Researcher: A tyrosine near the start of the target chain stands out, surrounded by binder side chains. The target is a Peptidase S24/S26A/S26B/S26C domain-containing protein from Pseudomonadaceae, and the design is a 73-residue minibinder.

Target: MKEVESLHQKKKYALSNLTVGGRVRCPKSAQPSPSAYAITAEGDCLLPEYKSGDIMVFDPEKPPELGDLVVIWWKDETIQPLIKRLLLPLPPKKYWEAGGEAQMAICVEMLNPPETFIIKTSDVTAVHKVIHVIRT

Starting binder: MIVFEIDEDENVVELDVPAPDTGATVRVIAYITEVDGELTARVNVLNPRVEDDDDEDDVFFYEVSLTATLEEL

This is the structural model for those sequences.
């Protein structure tokens, strides 16, 4: 459905243009699936190990393991995704949509500053493993 | 310059932007916030996968750069 009334309540913005700097490689040893995708990392929560501008390759078809970096995509699309290190195995996905008060936990850590977080599976739409990092 | 509109009460937009000279489209997700009266954007850029590369073993992505300088028009 198209919302016509939003036309008179809209704000107009501009962002800088995109530039293409070349091609970056994900080696076959990382075994990327056809669903693998890449995002340029922005921000500071993985410093000093990973910096802004690094390119992270995620693969939805690879189950995350203990100690992997993962991206957490929220059900609330207004909340930015998180990239953190997984501290415990993920609960099986069939339990993520617990009704009412029941919920399972995702246990992760950030690297800067080092800190442990508990995330409710009911808040999360997806958790994908980082399979490769391209340093820039 | 990437120009877009959002509702006044929204703070996220997803855009499909052509990558120059590649034939590829870049998905950009911008999260707009105001910190101490300053508009800022945090941007996730999904680097497009190269579909016609010559290396069947490795996977390539276009390296895409975007300076997240936000301007209200």

How do they fit together?

Modeller: That tyrosine, Y13, lies on a target strand that pairs with the binder's first and sixth strands. The binder's fifth strand follows target G21 to C26. Structures and binding effects alike are computed from a model's assessment of the interface, and none is measured.

Researcher: The first binder mutant is F61Y+T69S. In strand five, F61 pairs with target V24 and rests against Y37, A38 and V57. T69, in strand six, grazes target A14 to S16.

Modeller: Predicted affinity is about the same, so the parent sequence stays. Y61 keeps the pairing but loses target Y37, while S69 gains a backbone hydrogen bond with target S16.

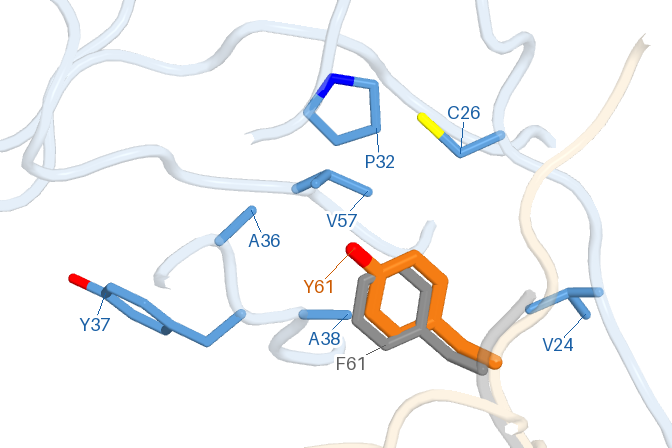
F61Y among target residues including V24, Y37, A38 and V57, with the old side chain gray, the new one orange and the target blue. The close-ups each come from a single predicted structure, whose polar contacts are dashed; the text counts only contacts that most of the models share.

Researcher: What about R49V+E72Q? Loop residue R49 hydrogen-bonds to the target backbone at S33 and P34, and E72, in strand six, lies against target Y13.

Modeller: This pair is predicted to impair binding and is dropped. Q72 still meets Y13, but V49 makes no lasting contact. Valine's side chain cannot replace arginine's hydrogen bonds, which may contribute.

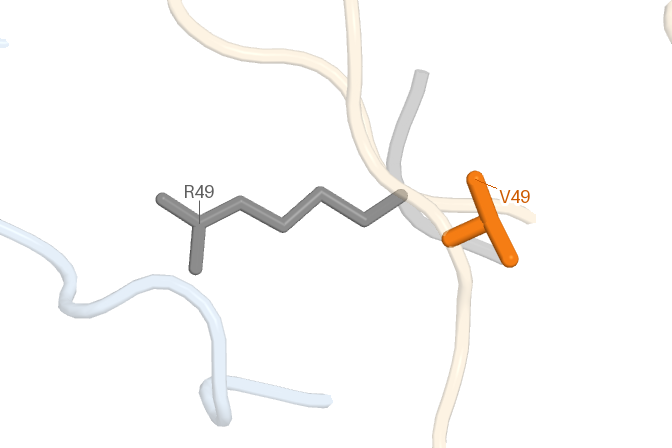
R49V, with the old binder laid onto the new pose and no target residue near enough to draw.

Researcher: And V50A+E72D? V50 touches target R23 from a loop, and E72 has that Y13 contact.

Modeller: Predicted affinity is higher, and this becomes the parent sequence. A50 still touches R23, D72 has no steady partner, and binder D53 gains a salt bridge to R23. The smaller alanine may let that charge pair form, though neither mutation is tested alone.

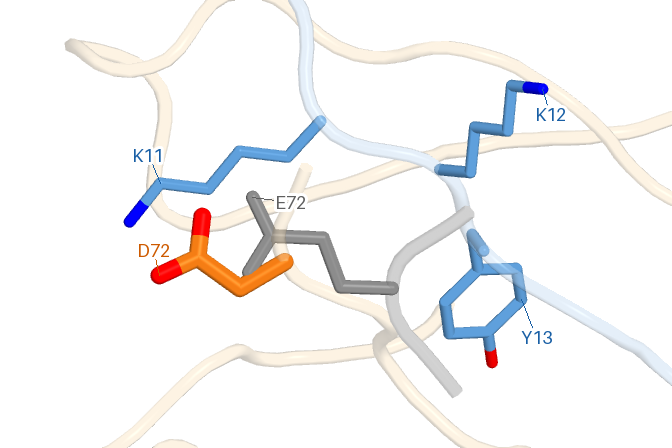
E72D beside target K11, K12 and Y13.

Researcher: In F60E+D72E, F60 starts against target R25 in strand five, while D72 has no regular contact. What happens?

Modeller: The mutant is expected to be a much weaker binder. E60 forms salt bridges with target R23 and R25, and E72 touches target K11 and Y13, but binder D53 loses R23. Exposed salt bridges may be poor compensation for an aromatic ring lying against arginine, although D72E could share the blame.

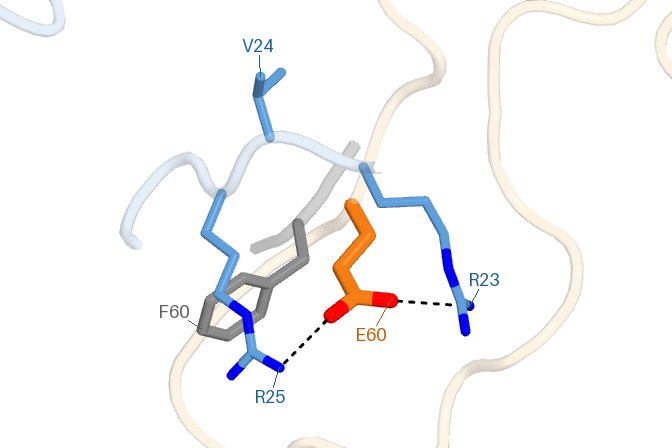
F60E with target R23, V24 and R25.

Researcher: How does P48T+V59Q fare? Loop residue P48 has no stable target contact. V59, in strand five, pairs with target C26 and nestles among C26, K28 and P32.

Modeller: Predicted affinity is far lower, and the binder cannot be placed reliably. A polar amide may suit valine's niche poorly, while removing proline could loosen the loop.

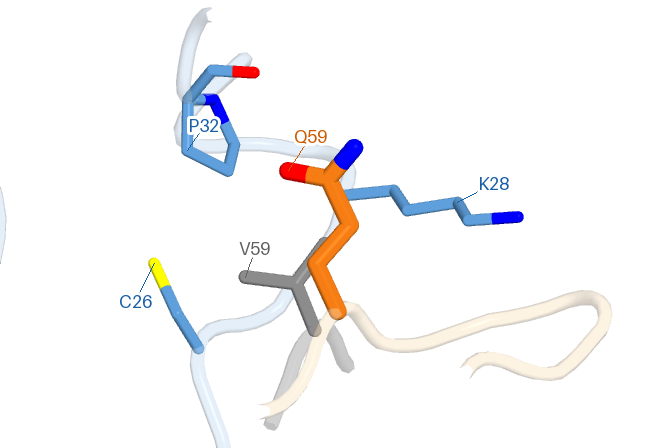
V59Q near target C26, K28 and P32.

Researcher: R42Y+V59Q combines that valine replacement with one in strand four, where R42 touches target E42.

Modeller: It is predicted to impair binding severely. No trustworthy arrangement emerges, so there are no new contacts to interpret. The shared V59Q is the natural suspect.

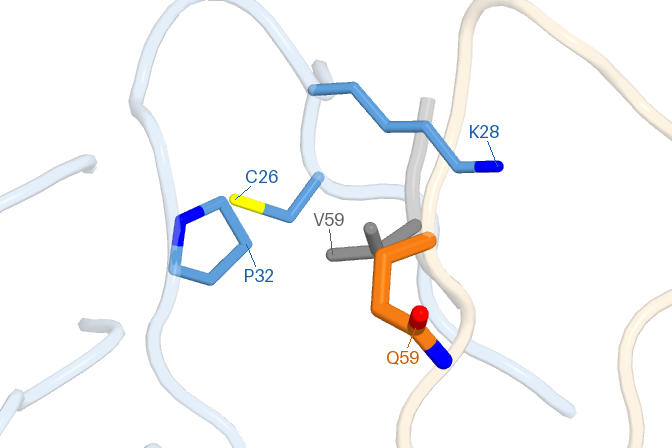
V59Q and the target's C26, K28 and P32.

Researcher: And P20E+V59Q, where P20 is a loop residue without a steady target partner?

Modeller: Again a much weaker binder is expected, even though E20 adds a backbone bond with target V20. Q59 retains the backbone bond to target C26 and touches P32, but no longer packs against C26 or K28. V59Q never appears alone, yet its results with different partners suggest that this niche prefers a compact hydrophobic side chain.

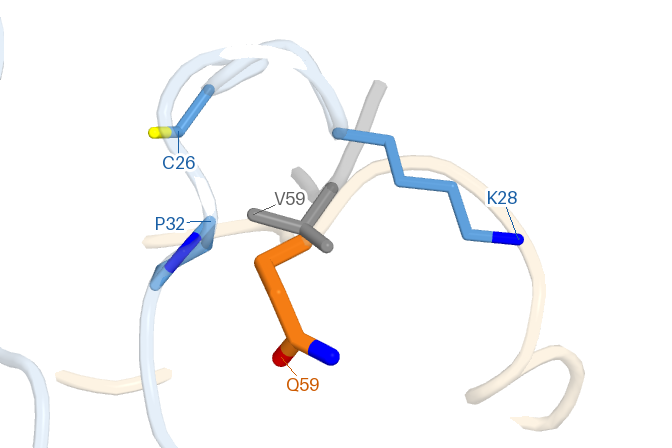
Target C26, K28 and P32 around V59Q.

Researcher: E56Q+D57Y changes the loop before strand five. E56 only brushes target K28, while D57 bonds to it backbone to backbone.

Modeller: Predicted affinity is much lower, with no dependable pose. Removing these negative charges may weaken attraction to the target's basic patch around R25 and K28, though tyrosine's bulk could also matter.

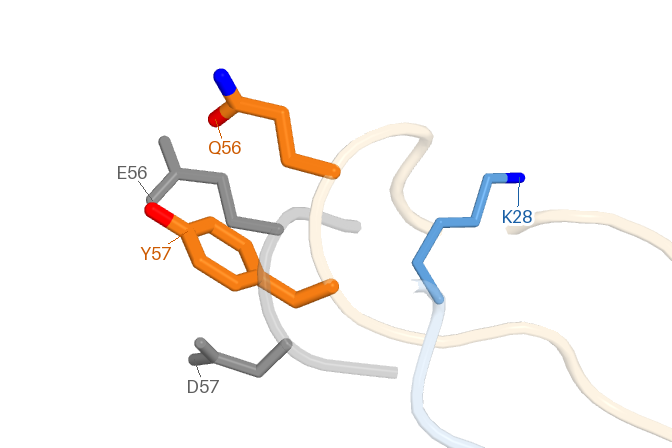
E56Q+D57Y near target K28.

Researcher: What of R42Q+L66N? R42 meets target E42, and loop residue L66 leans on target L18.

Modeller: Binding is predicted to be essentially unchanged, and neither mutation is kept. Q42 skims target E42 and Q80. N66 touches target T40 and G53 and hydrogen-bonds to S52, while binder S65 and T67 gain bonds to the target backbone. These polar contacts may offset the lost leucine packing.

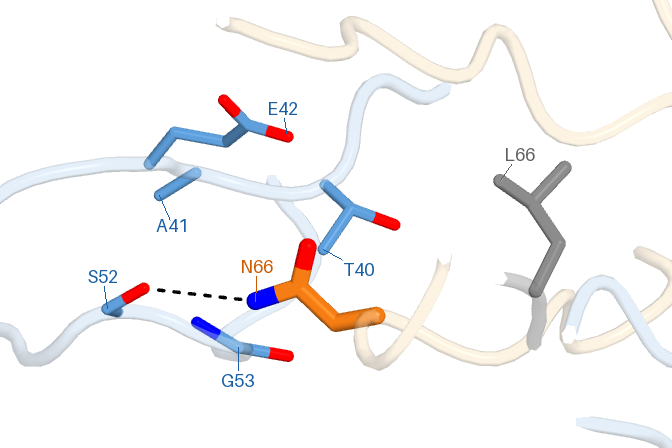
L66N with target T40, E42, S52 and G53, the old binder overlaid on the new pose.

Researcher: Next is V26L+D53R. V26, in strand three, touches target V20, and loop residue D53 holds the salt bridge to target R23.

Modeller: This mutant is expected to be a weaker binder. L26 makes only glancing contact with target L18 and V20, and R53 puts a positive charge beside R23. Repulsion in place of attraction is a likely contributor.

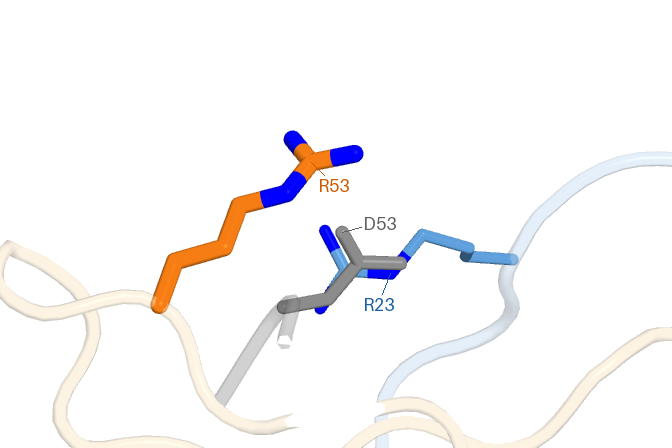
D53R beside target R23, the old binder overlaid on the new pose.

Researcher: How about V45P+E63V? V45, in strand four, pairs with target T40. E63, in strand five, pairs with target G22 and lies against G22, R23 and V24.

Modeller: Predicted affinity holds roughly level, so the parent sequence stands. P45, lacking a backbone amide hydrogen, loses T40. V63 pairs with target G21 and reaches the hydrophobic V24, I39 and I55. A gain there might balance a loss at 45.

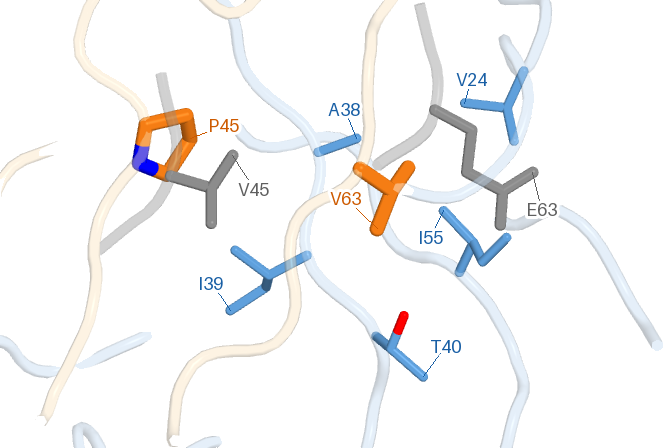
V45P+E63V with target V24, I39, T40 and I55, the old binder overlaid on the new pose.

Researcher: D57V+D58Y replaces neighboring aspartates. D57 has the backbone bond with target K28, and D58, at the start of strand five, rests against target R25. What is the prediction?

Modeller: A far weaker binder is expected, and its position on the target is too uncertain to read contacts from. As with E56Q+D57Y, acids disappear from a stretch facing the target's arginines and lysine. That points toward a need for negative charge here, although both mutants also introduce a bulky tyrosine.

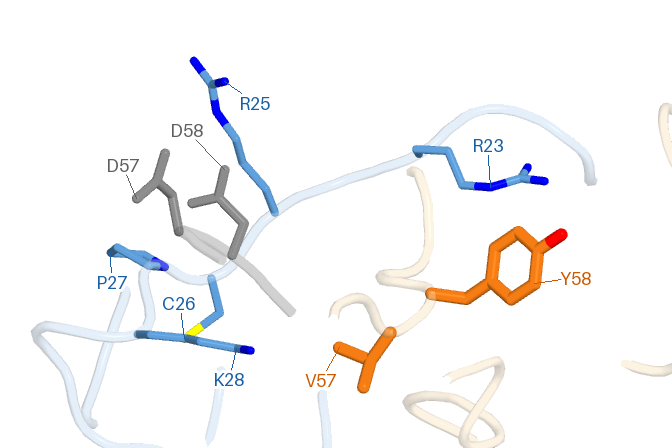
D57V+D58Y laid onto the parent's pose, near target R23, R25, C26, P27 and K28.

Researcher: V45P+D53P alters both the residue paired with target T40 and the acid bridging to target R23. What follows?

Modeller: The combination is predicted to impair binding. Neither proline keeps a steady target contact. Since both mutants that replace D53 fare worse, its salt bridge probably matters, though each carries another mutation.

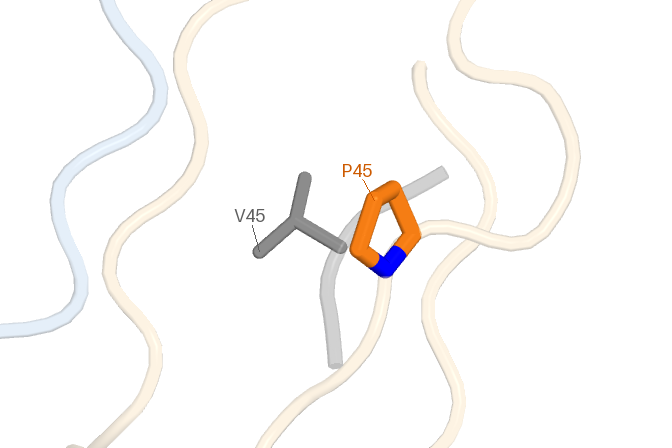
V45P, with the old binder laid onto the new pose and no target residue close enough to show.

Researcher: What does V17R+E63R do? V17, in strand two, only just reaches target L18, and E63 lies along target G22, R23 and V24.

Modeller: Predicted affinity is much lower, so the parent sequence is retained. R17 finds no lasting partner. R63 keeps the backbone bond to target G22 and contacts V24, I55 and T136. A long, positive side chain may be uncomfortable among those hydrophobic residues and near target R23, but V17R could also be responsible.

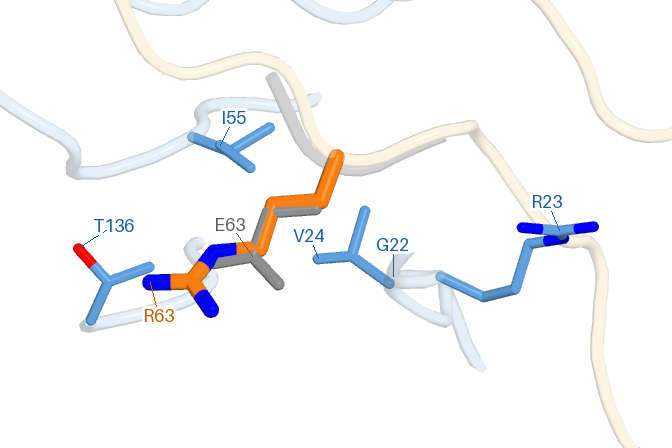
E63R with target G22, R23, V24, I55 and T136.

Researcher: E63A+A68G shortens that same glutamate beside target G22 to V24. A68, in strand six, makes only light contact with target L15. How does it compare?

Modeller: It is predicted to improve binding greatly, and it becomes the parent sequence. The binder shifts on the target: A63 pairs with target G21 and touches A38, while G68 skims target L15 to L18. Binder P20, T22 and Y31 gain contacts with target V20, R23 and E77 respectively, and a few others are lost, including binder V12 against target T78. A small, uncharged side chain at 63 and a flexible glycine at 68 may let the strands settle into a better fit. Neither can be credited separately.

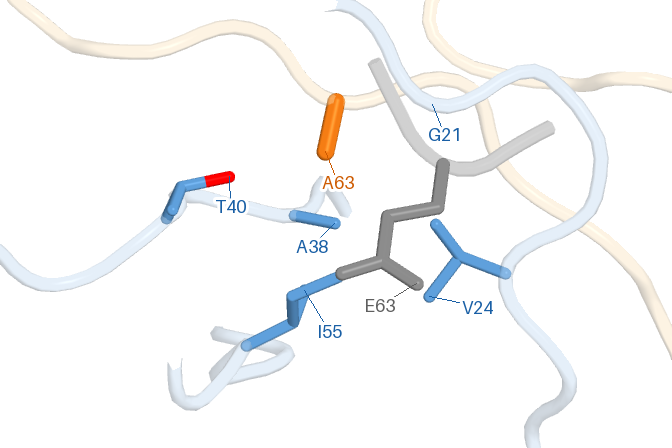
E63A with target G21, V24, A38, T40 and I55, the old binder overlaid on the new pose.

Researcher: And S65T+D72E? Loop residue S65 hydrogen-bonds to the backbone of target T19 and rests against target T19 and E42. D72 lightly brushes target K11 to Y13.

Modeller: This mutant is expected to be a much weaker binder and is set aside. T65 keeps serine's contacts and adds target T40, while E72 lies against target Y13. Binder T22 and D53 both stop packing against target R23. The local contacts do not explain so large a drop. D72E also accompanies the steep fall with F60E, which hints that the shorter acid is preferable at 72.

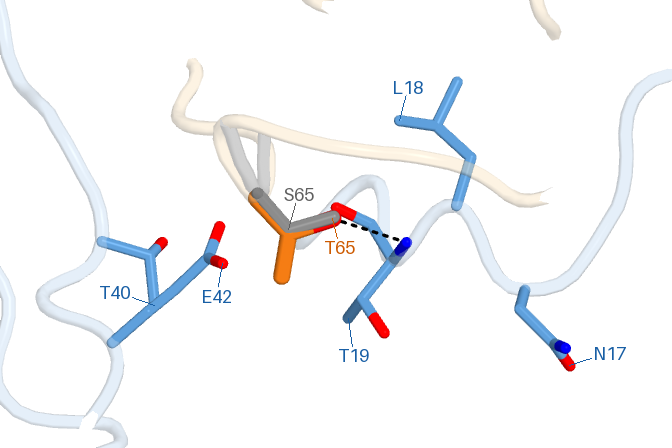
S65T among target N17, L18, T19, T40 and E42.

Researcher: Which design comes out best overall?

Modeller: The one carrying V50A+E63A+A68G+E72D. Its predicted affinity is far higher than that of the starting binder, and its interface is modelled with confidence.

Final binder: MIVFEIDEDENVVELDVPAPDTGATVRVIAYITEVDGELTARVNVLNPRAEDDDDEDDVFFYAVSLTGTLEDL

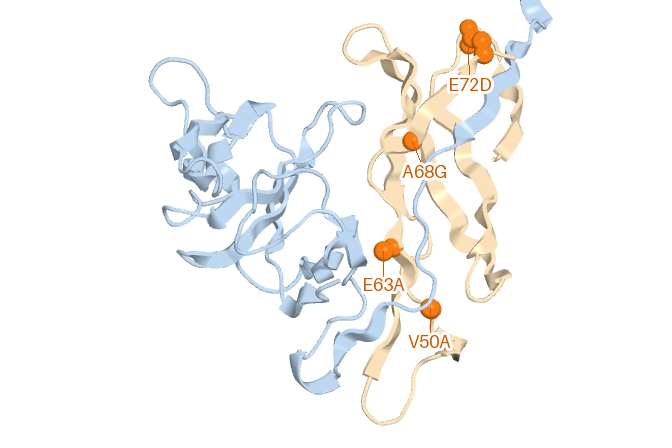
The whole final complex, with the target pale blue, the binder pale orange and the side chains that differ from the start as orange spheres.

Researcher: So what does this target want from a binder?

Modeller: The predictions favor backbone pairing along two stretches of the target. Binder strands one and six flank the target strand bearing Y13, and the hydrophobic binder residues F4, I6, I32, L39 and L73 surround that ring. None of those five is mutated, so their role rests on the modelled contacts alone.

Binder strand five follows target G21 to C26, and there the side chains alternate in their jobs. A compact hydrophobic residue at 59 fits by target P32, and an aromatic at 61 covers target A38 and V57, with tyrosine apparently tolerated. Between them, F60 lies over target R23 and R25. Position 63 does best small and uncharged, as alanine together with glycine at 68. The predictions also favor acids at binder 53 and 56 to 58, facing target R23, R25 and K28, along with alanine at 50, serine at 65 and aspartate at 72.

They argue against glutamine at 59, glutamate in place of the ring at 60, arginine at 53 or 63, and stripping charge from the acidic stretch. Every mutation comes paired with another, so each of these preferences is an inference, firmest where it recurs with different partners, as at 59.